Substitutions in a minibinder against chorismate pyruvate-lyase

The target was chorismate pyruvate-lyase from Pseudomonadota, the enzyme that makes 4-hydroxybenzoate for ubiquinone synthesis. Its site comprised a loop, an adjoining helix and a nearby strand. All structures and binding effects described here were predicted by computation, and none was measured.

Target sequence: MSHPALTQLRALRYLDAIPALEPQLLEWLLLEDSMTKRFEQQGKKVTVTLIREGFVTPDEIAEERDHLPDEARYWLREILLCADGEPWLAGRTVVPESTLSGPELALQKLGSTPLGRYLFTSSTLTRDFIDIGRHEQLWGRRSRLRLGGKPLMLTELFLPASPLY

Starting binder, 66 residues: DEEEEEEEEEELFEQLRRAYPGDPRMRAILRYLERMARRNAGNPEDRRNLRRLLRSLLRRYRRRHQ

Modelled complex:
């Protein structure tokens, strides 16, 4: 089942050049700590709407595939992050099956817990890169993150009601 | 002049690193901008955008410390 925001997220085109952006926008797009916390700092109650999650095959993760090990299965999680019930961000997480080991098995059981709250309780978190992307008037980003050296991809689309606009 | 522009860019990066030592947000921005600058070294519009942005970031620091 496809949600329109996730269709737009997957249509993001990532920038090859320095965009003409104000510093305030860059600070939002390149935030390396919790986006959930940043939205809460706007005085909002932040919640997760789960769109779908489950194992998928490589043909369902074409956008992320070049950034991850080649494997038979990946855990896919797609959500909306809502501020006082209004969707501010669409999120898509792709986790190779080999990453789901040891403590990272918990990634399959997040439910309505924002991914960021899990990530920022881990002292092993690193980020390989952030790419900034755009789809029409919307901004997004993607990162390869590592937990204990094991990779995953996180893609985020900032929706029109969010503070970036 | 391309060589003068590169020298200014390097100076601006260095000034920002000295102004914000250990600030994780600034570190993330500079890492991103350095990566993009290397990727597109010959693009004049990209270099103008880079310099404009670096100077804007320095102005924000100086306002905070006046």
């Amino acid at each position: 089942m496809s949600h329109p925001a996730l269709t737009q997220l997957r249509a993001l085109r990532y920038l090859d050049a320095i965009p003409a952006l104000e510093p305030q926008l860059l600070e939002w797009l390149l935030l390396e700590d919790s986006m959930t916390k940043r939205f809460e700092q706007q005085g909002k109650k932040v919640t997760v709407t789960l769109i779908r999650e489950g194992f998928v095959t490589p043909d369902e993760i074409a956008e992320e595939r070049d950034h991850l090990p080649d494997e038979a299965r990946y855990w896919l999680r797609e959500i909306l992050l809502c501020a006082d019930g209004e969707p501010w961000l669409a999120g898509r997480t792709v986790v190779p099956e080999s990453t789901l080991s040891g403590p990272e098995l918990a990634l399959q059981k997040l439910g309505s817990t924002p991914l960021g709250r899990y990530l920022f309780t881990s002292s092993t978190l690193t980020r390989d890169f952030i790419d900034i992307g755009r789809h029409e008037q919307l901004w997004g980003r993607r990162s390869r993150l590592r937990l204990g050296g094991k990779p995953l991809m996180l893609t985020e689309l900032f929706l029109p009601a969010s503070p970036l606009y | 002049d391309e060589e003068e522009e590169e020298e200014e860019e390097e100076e601006l990066f260095e000034q920002l690193r000295r102004a914000y030592p250990g600030d994780p947000r600034m570190r993330a921005i500079l890492r991103y901008l350095e990566r993009m600058a290397r990727r597109n070294a010959g693009n004049p519009e990209d270099r103008r955008n880079l310099r404009r942005l670096l100077r804007s970031l320095l102005r924000r620091y100086r306002r905070r410390h006046q």

The binder faced the site with its second and third helices. Each step introduced substitutions into the parent sequence, meaning the best design so far, and was compared with it.

The first step, Arg31→Leu/Leu57→Met, gave a poorer predicted binder. Arg31, on the second helix, had formed a salt bridge with target Glu32, whereas leucine found no steady partner. On the third helix, position 57 moved from target Pro23 to Glu27 and Leu31. The whole pose shifted, and binder Arg35 lost its hydrogen bond to the target Ile130 backbone.

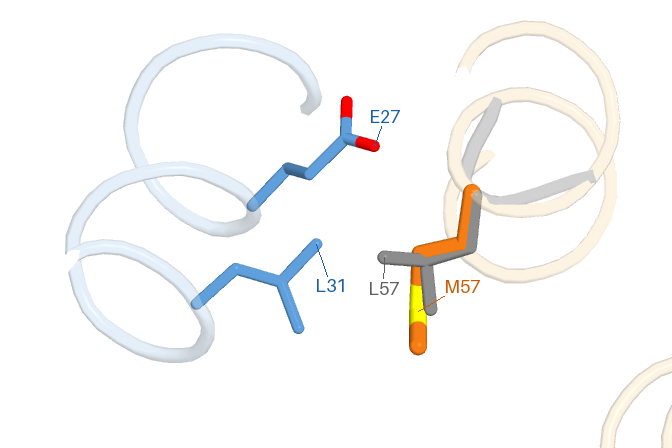
Leu57→Met near target Glu27 and Leu31, with the old binder laid onto the new pose, the old side chain gray, the new one orange and target residues blue. The close-ups each come from a single predicted structure, whose polar contacts are dashed; the text counts only contacts that most of the models share.

With Asn40→Ala/Asp46→Tyr, the modelled interaction got weaker. Asn40, in a binder loop, had hydrogen-bonded to the backbone of target Asp16 and touched Ala17; alanine kept neither contact. Tyr46, on the third helix, lay against target Ala17 just as aspartate had. The missing hydrogen bond was a plausible cost, although the two effects could not be separated.

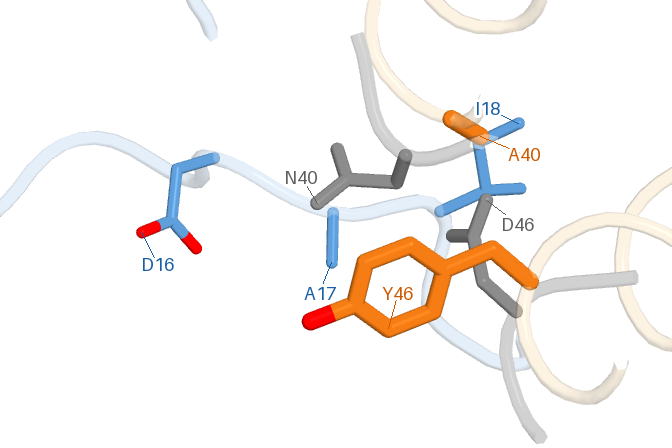
Asn40→Ala/Asp46→Tyr beside target Asp16, Ala17 and Ile18.

Leu57→Met alone left predicted binding about the same and was not kept. Methionine, similarly hydrophobic, rested on target Pro23 as leucine had. This suggested that the earlier setback came from replacing Arg31, or from the combination.

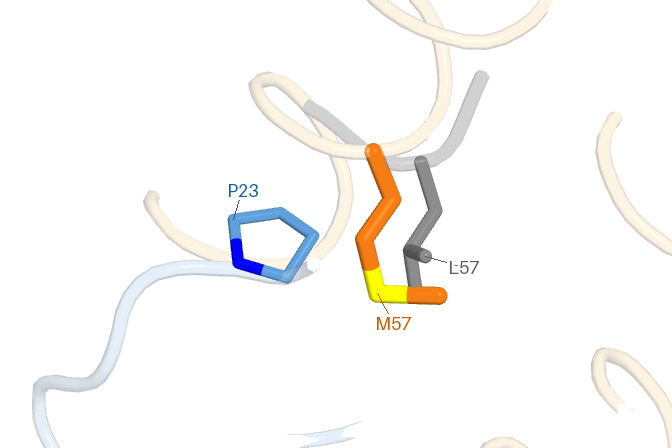
Leu57→Met against target Pro23.

Met36→Gln, on the second helix, also made little difference in silico. Methionine had covered target Asp16, Ala17 and Ile18. Glutamine stayed against Ile18 and hydrogen-bonded to the backbone of Leu15 and Asp16, while binder Arg39 gained a salt bridge with Asp16. Polar contacts apparently compensated for lost packing, and the parent sequence stood.

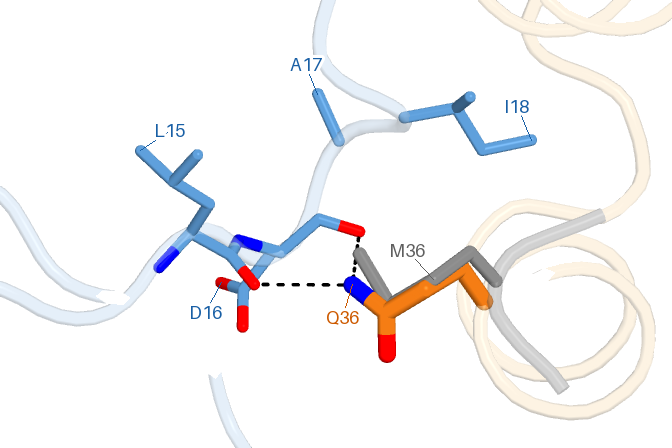
Met36→Gln along target Leu15, Asp16, Ala17 and Ile18.

Asp46→Ile/Arg52→Phe was expected to reduce affinity. Isoleucine extended the contact at position 46 from target Ala17 to Ile18, and neither residue at position 52, on the third helix, engaged the target steadily. These contacts did not explain the decline.

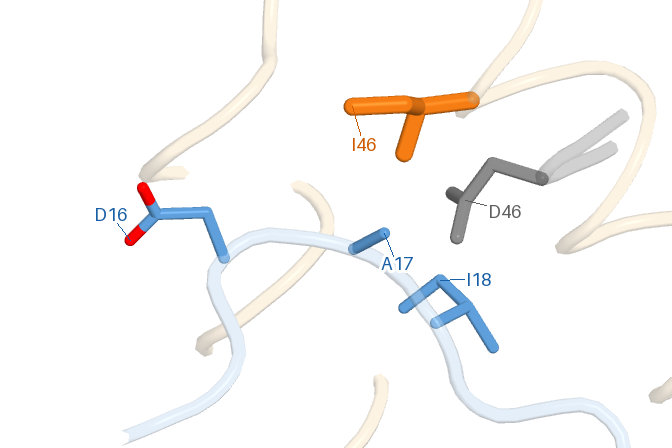
Asp46→Ile near target Asp16, Ala17 and Ile18.

Ile29→His underperformed in silico. From the second helix, isoleucine had packed against target Glu27 and Leu30, but histidine reached only Leu30. A flat, polar ring probably fitted this face of the target helix less well than a branched hydrocarbon.

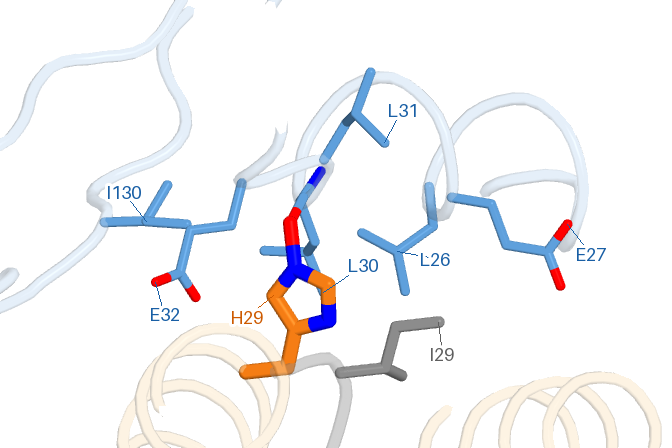
Ile29→His among target Leu26, Glu27, Leu30, Leu31, Glu32 and Ile130.

Arg31→His/Leu53→Ile produced a poorer predicted binder. Histidine, shorter than arginine and mostly uncharged, gave up the salt bridge with target Glu32. At position 53, on the third helix, isoleucine retained target Leu26 but lost Pro23. Either loss could have mattered. The starting design remained the parent sequence.

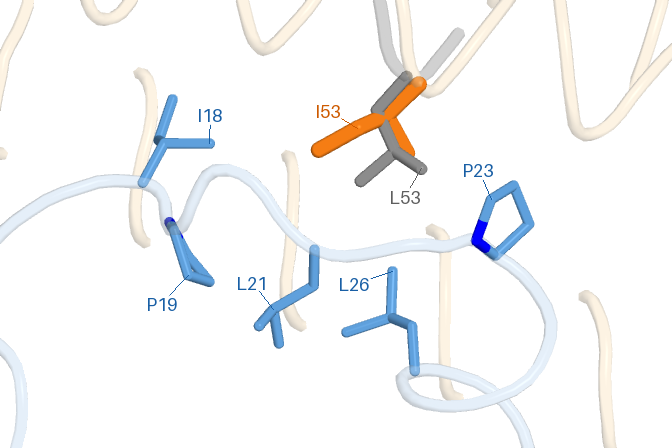
Leu53→Ile near target Ile18, Pro19, Leu21, Pro23 and Leu26.

The modelled interaction got stronger with Arg25→Glu/Leu57→Phe. Position 25, on the second helix, exchanged a salt bridge with target Glu27 for packing against Leu31. Where Leu57 had touched only target Pro23, phenylalanine spread across Pro23, Leu26 and Glu27. Broader coverage by the ring was a reasonable explanation, but neither substitution was tested alone. Both entered the parent sequence.

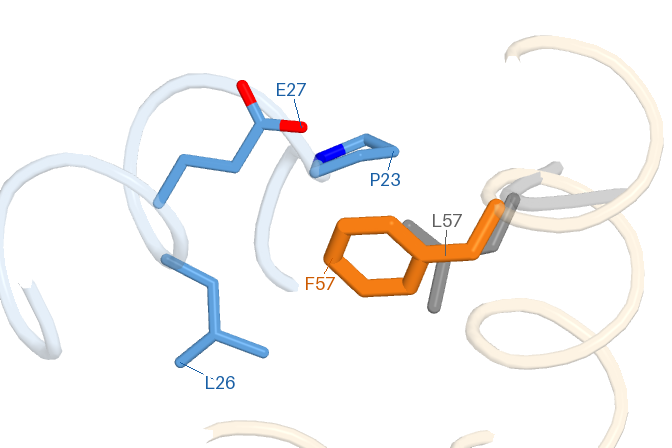
Leu57→Phe against target Pro23, Leu26 and Glu27.

Tyr32→Trp, on the second helix, was expected to enhance affinity. Tyrosine had contacted target Leu30 and Ile132. Tryptophan kept these, reached Pro19 and Leu26, and hydrogen-bonded to the Ile130 backbone. Its larger ring system seemed to fill the hydrophobic space between helix and strand while supplying an NH donor, outweighing the loss of a salt bridge between binder Arg64 and target Glu27. Trp32 was carried forward.

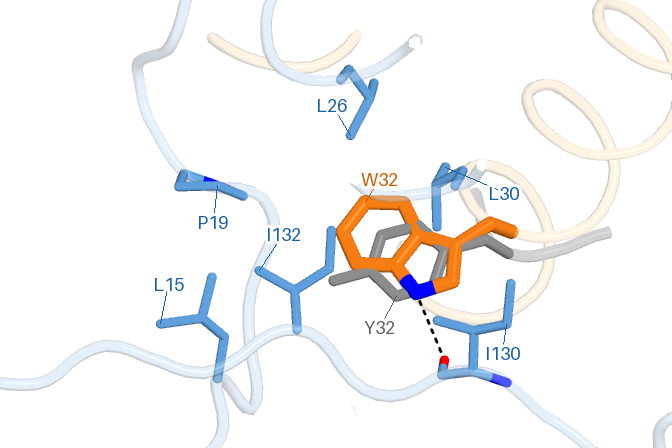
Tyr32→Trp among target Leu15, Pro19, Leu26, Leu30, Ile130 and Ile132.

Leu53→Ile, now made alone, outperformed the updated parent sequence in silico and was adopted. In this background both side chains packed against target Leu21 and Leu26, but binder Trp32 gained contacts with target Leu15 and Leu21. The benefit may therefore have been indirect, with the altered shape letting tryptophan settle further. The earlier result with Ile53 could have reflected the accompanying Arg31→His or the different neighbours.

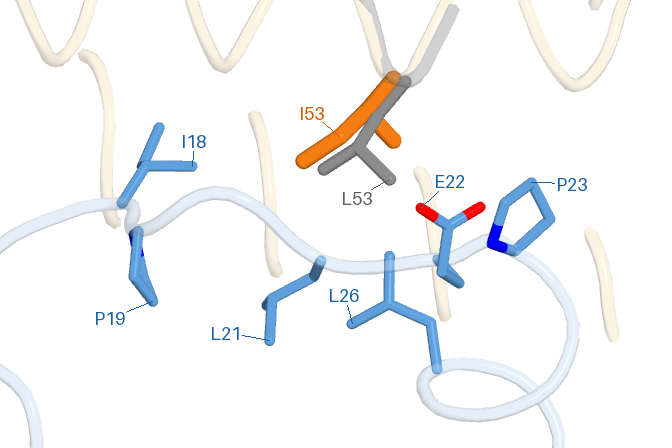
Leu53→Ile near target Ile18, Pro19, Leu21, Glu22, Pro23 and Leu26.

Arg39→His gave a much poorer predicted binder. Arginine, on the second helix, had only grazed target Leu15, Asp16 and Asp131. Histidine packed against Asp16, but the pose shifted. Binder Ala28 left target Glu32, binder Ile29 left Glu27, and binder Glu25 traded a salt bridge it had by then formed with Arg38 for one with Arg127. A positive charge near the target's aspartates may have helped position the binder despite little direct contact.

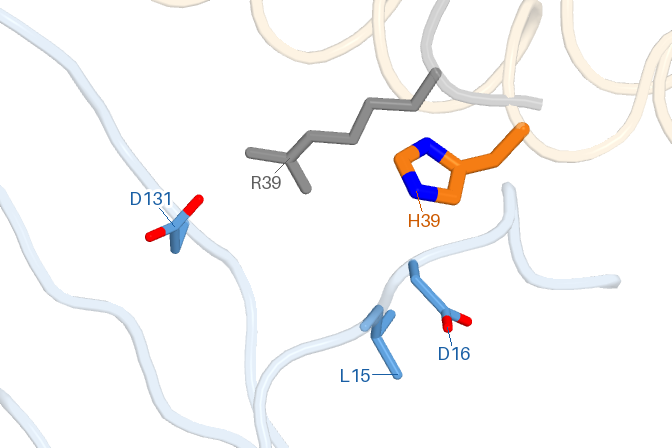
Arg39→His near target Leu15, Asp16 and Asp131.

After Asp46→Met, the modelled interaction became far weaker. In this parent sequence, Asp46 both packed against target Ala17 and Ile18 and hydrogen-bonded to the Ile18 backbone. Methionine preserved the packing but not the bond, and binder Ile53 lost touch with target Leu21. A short carboxylate, well suited to accepting a bond from a backbone NH, appeared to secure this end of the interface.

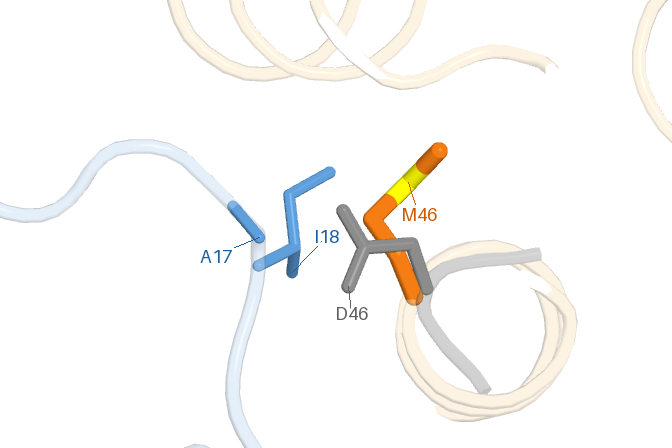
Asp46→Met beside target Ala17 and Ile18.

Trp32→Ile was expected to reduce affinity sharply. Isoleucine touched target Leu30, Glu32 and Ile130, but lost Leu15, Leu21, Leu26, Ile132 and the backbone hydrogen bond. Binder Met36 also came away from target Leu15, Asp16 and Ala17. Together with the tyrosine result, this implied that the position needed reach and a well-placed donor as well as hydrophobicity.

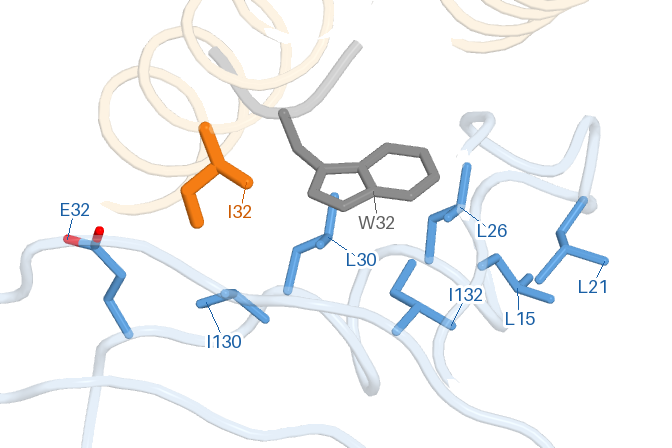
Trp32→Ile among target Leu15, Leu21, Leu26, Leu30, Glu32, Ile130 and Ile132.

Leu33→Phe underperformed by a wide margin in silico. Leucine, on the second helix, had only brushed target Ile18, and the variant could not be placed on the target with confidence. The ring might have crowded the interface or the binder's own helices, but no reliable contacts were available to show this.

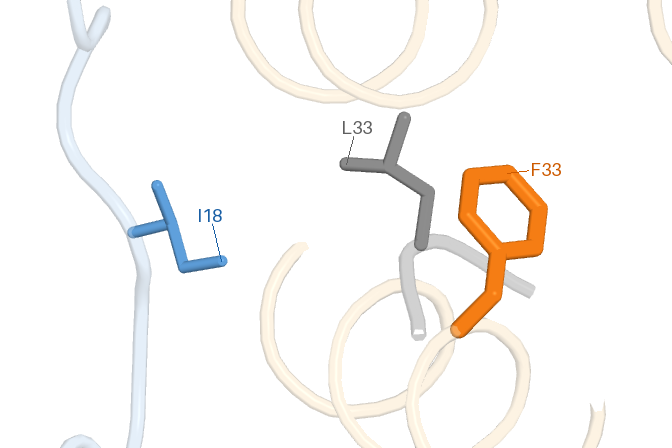
Leu33→Phe near target Ile18.

Ile53→Met/Phe57→Ala made a far poorer predicted binder. Methionine maintained the contacts with target Leu21 and Leu26, whereas alanine surrendered Pro23, Leu26 and Glu27 and scarcely reached Leu30. Binder Ile29 lost target Glu27 and Leu30, and binder Trp32 lost Leu15. Removal of the ring was the likelier cause, though a contribution from Met53 could not be excluded.

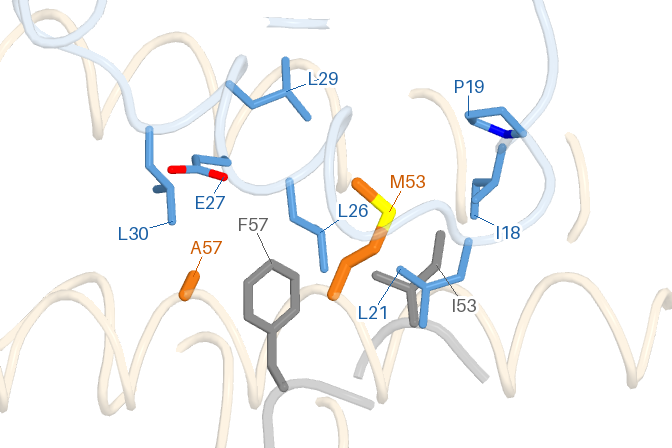
Ile53→Met/Phe57→Ala among target Ile18, Pro19, Leu21, Leu26, Glu27, Leu29 and Leu30.

The modelled interaction got weaker with Asp46→Glu/Arg60→Gln. Glutamate kept the charge and the packing on target Ala17 and Ile18 but missed the backbone hydrogen bond, perhaps because it was too long. Arg60, on the third helix, had touched target Pro23 and formed a salt bridge with Glu27; glutamine offered only a hydrogen bond to Glu27. The bridge from binder Arg31 to target Glu32 also disappeared, leaving several possible causes.

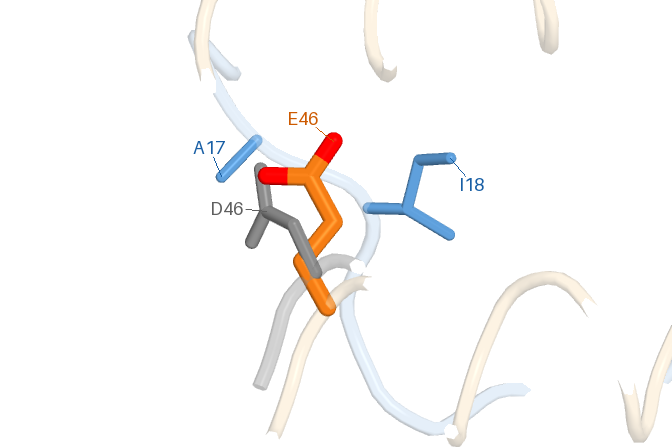
Asp46→Glu beside target Ala17 and Ile18.

Asp46→Val was expected to reduce affinity greatly. No trustworthy pose emerged, so its contacts could not be read. Valine's side chain cannot form the hydrogen bond that aspartate made to the target Ile18 backbone, which fitted the methionine and glutamate results. The parent sequence was retained.

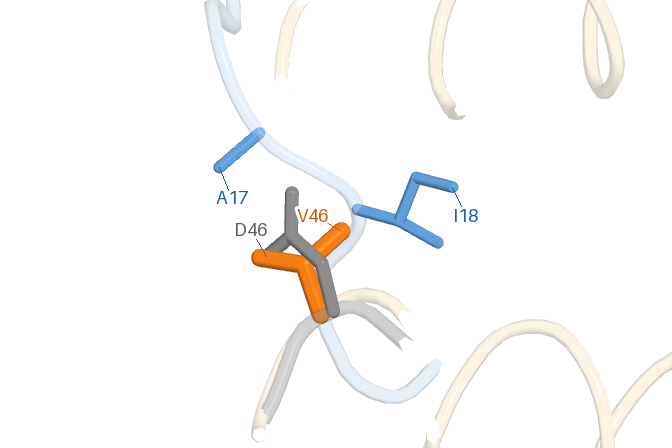
Asp46→Val near target Ala17 and Ile18, with the variant laid onto the earlier design's pose.

The best design overall carried Arg25→Glu/Tyr32→Trp/Leu53→Ile/Phe at position 57 in place of leucine. It was a far better predicted binder than the starting design, with a confidently modelled interface.

Final binder: DEEEEEEEEEELFEQLRRAYPGDPEMRAILRWLERMARRNAGNPEDRRNLRRILRSFLRRYRRRHQ

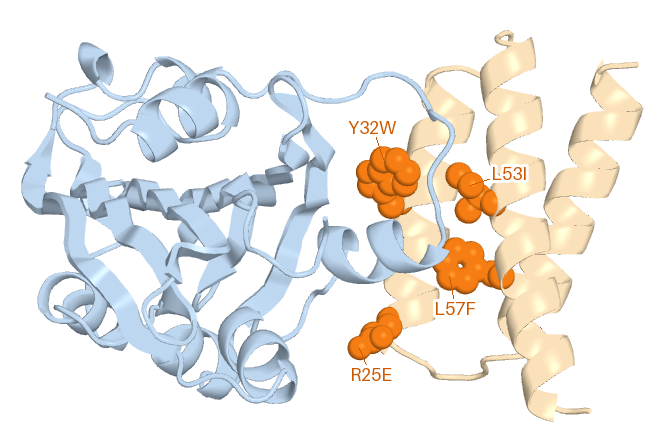
The final complex, with the target pale blue, the binder pale orange and the side chains that differ from the start as orange spheres.

The predictions favored a hydrophobic centre built on large aromatic side chains. Binder Trp32 covered target Leu15, Leu21, Leu26, Leu30 and Ile132 while bonding to the Ile130 backbone, and binder Phe57 lay across Pro23, Leu26 and Glu27. Branched aliphatic residues, Ile29 and Ile53, completed this packing. Position 36 accepted either methionine or glutamine in the starting background.

Around that centre, the models favored short polar side chains facing the target loop's backbone: binder Asn40 at Asp16, and binder Asp46 and Asn49 at Ile18. Complementary charges lined the edges, with binder Arg31, Arg35 and Arg60 meeting target Glu32, Asp131 and Glu27, respectively, and binder Glu25 meeting target Arg38, although these pairs were not tested singly.

The predictions argued against shrinking the aromatics at binder positions 32 and 57, replacing Asp46, putting histidine at 29, or removing the charge at 31 or 60. They also favored keeping Leu33 and Arg39, whose substitutions were very costly in silico even though both residues made only slight contact with the target.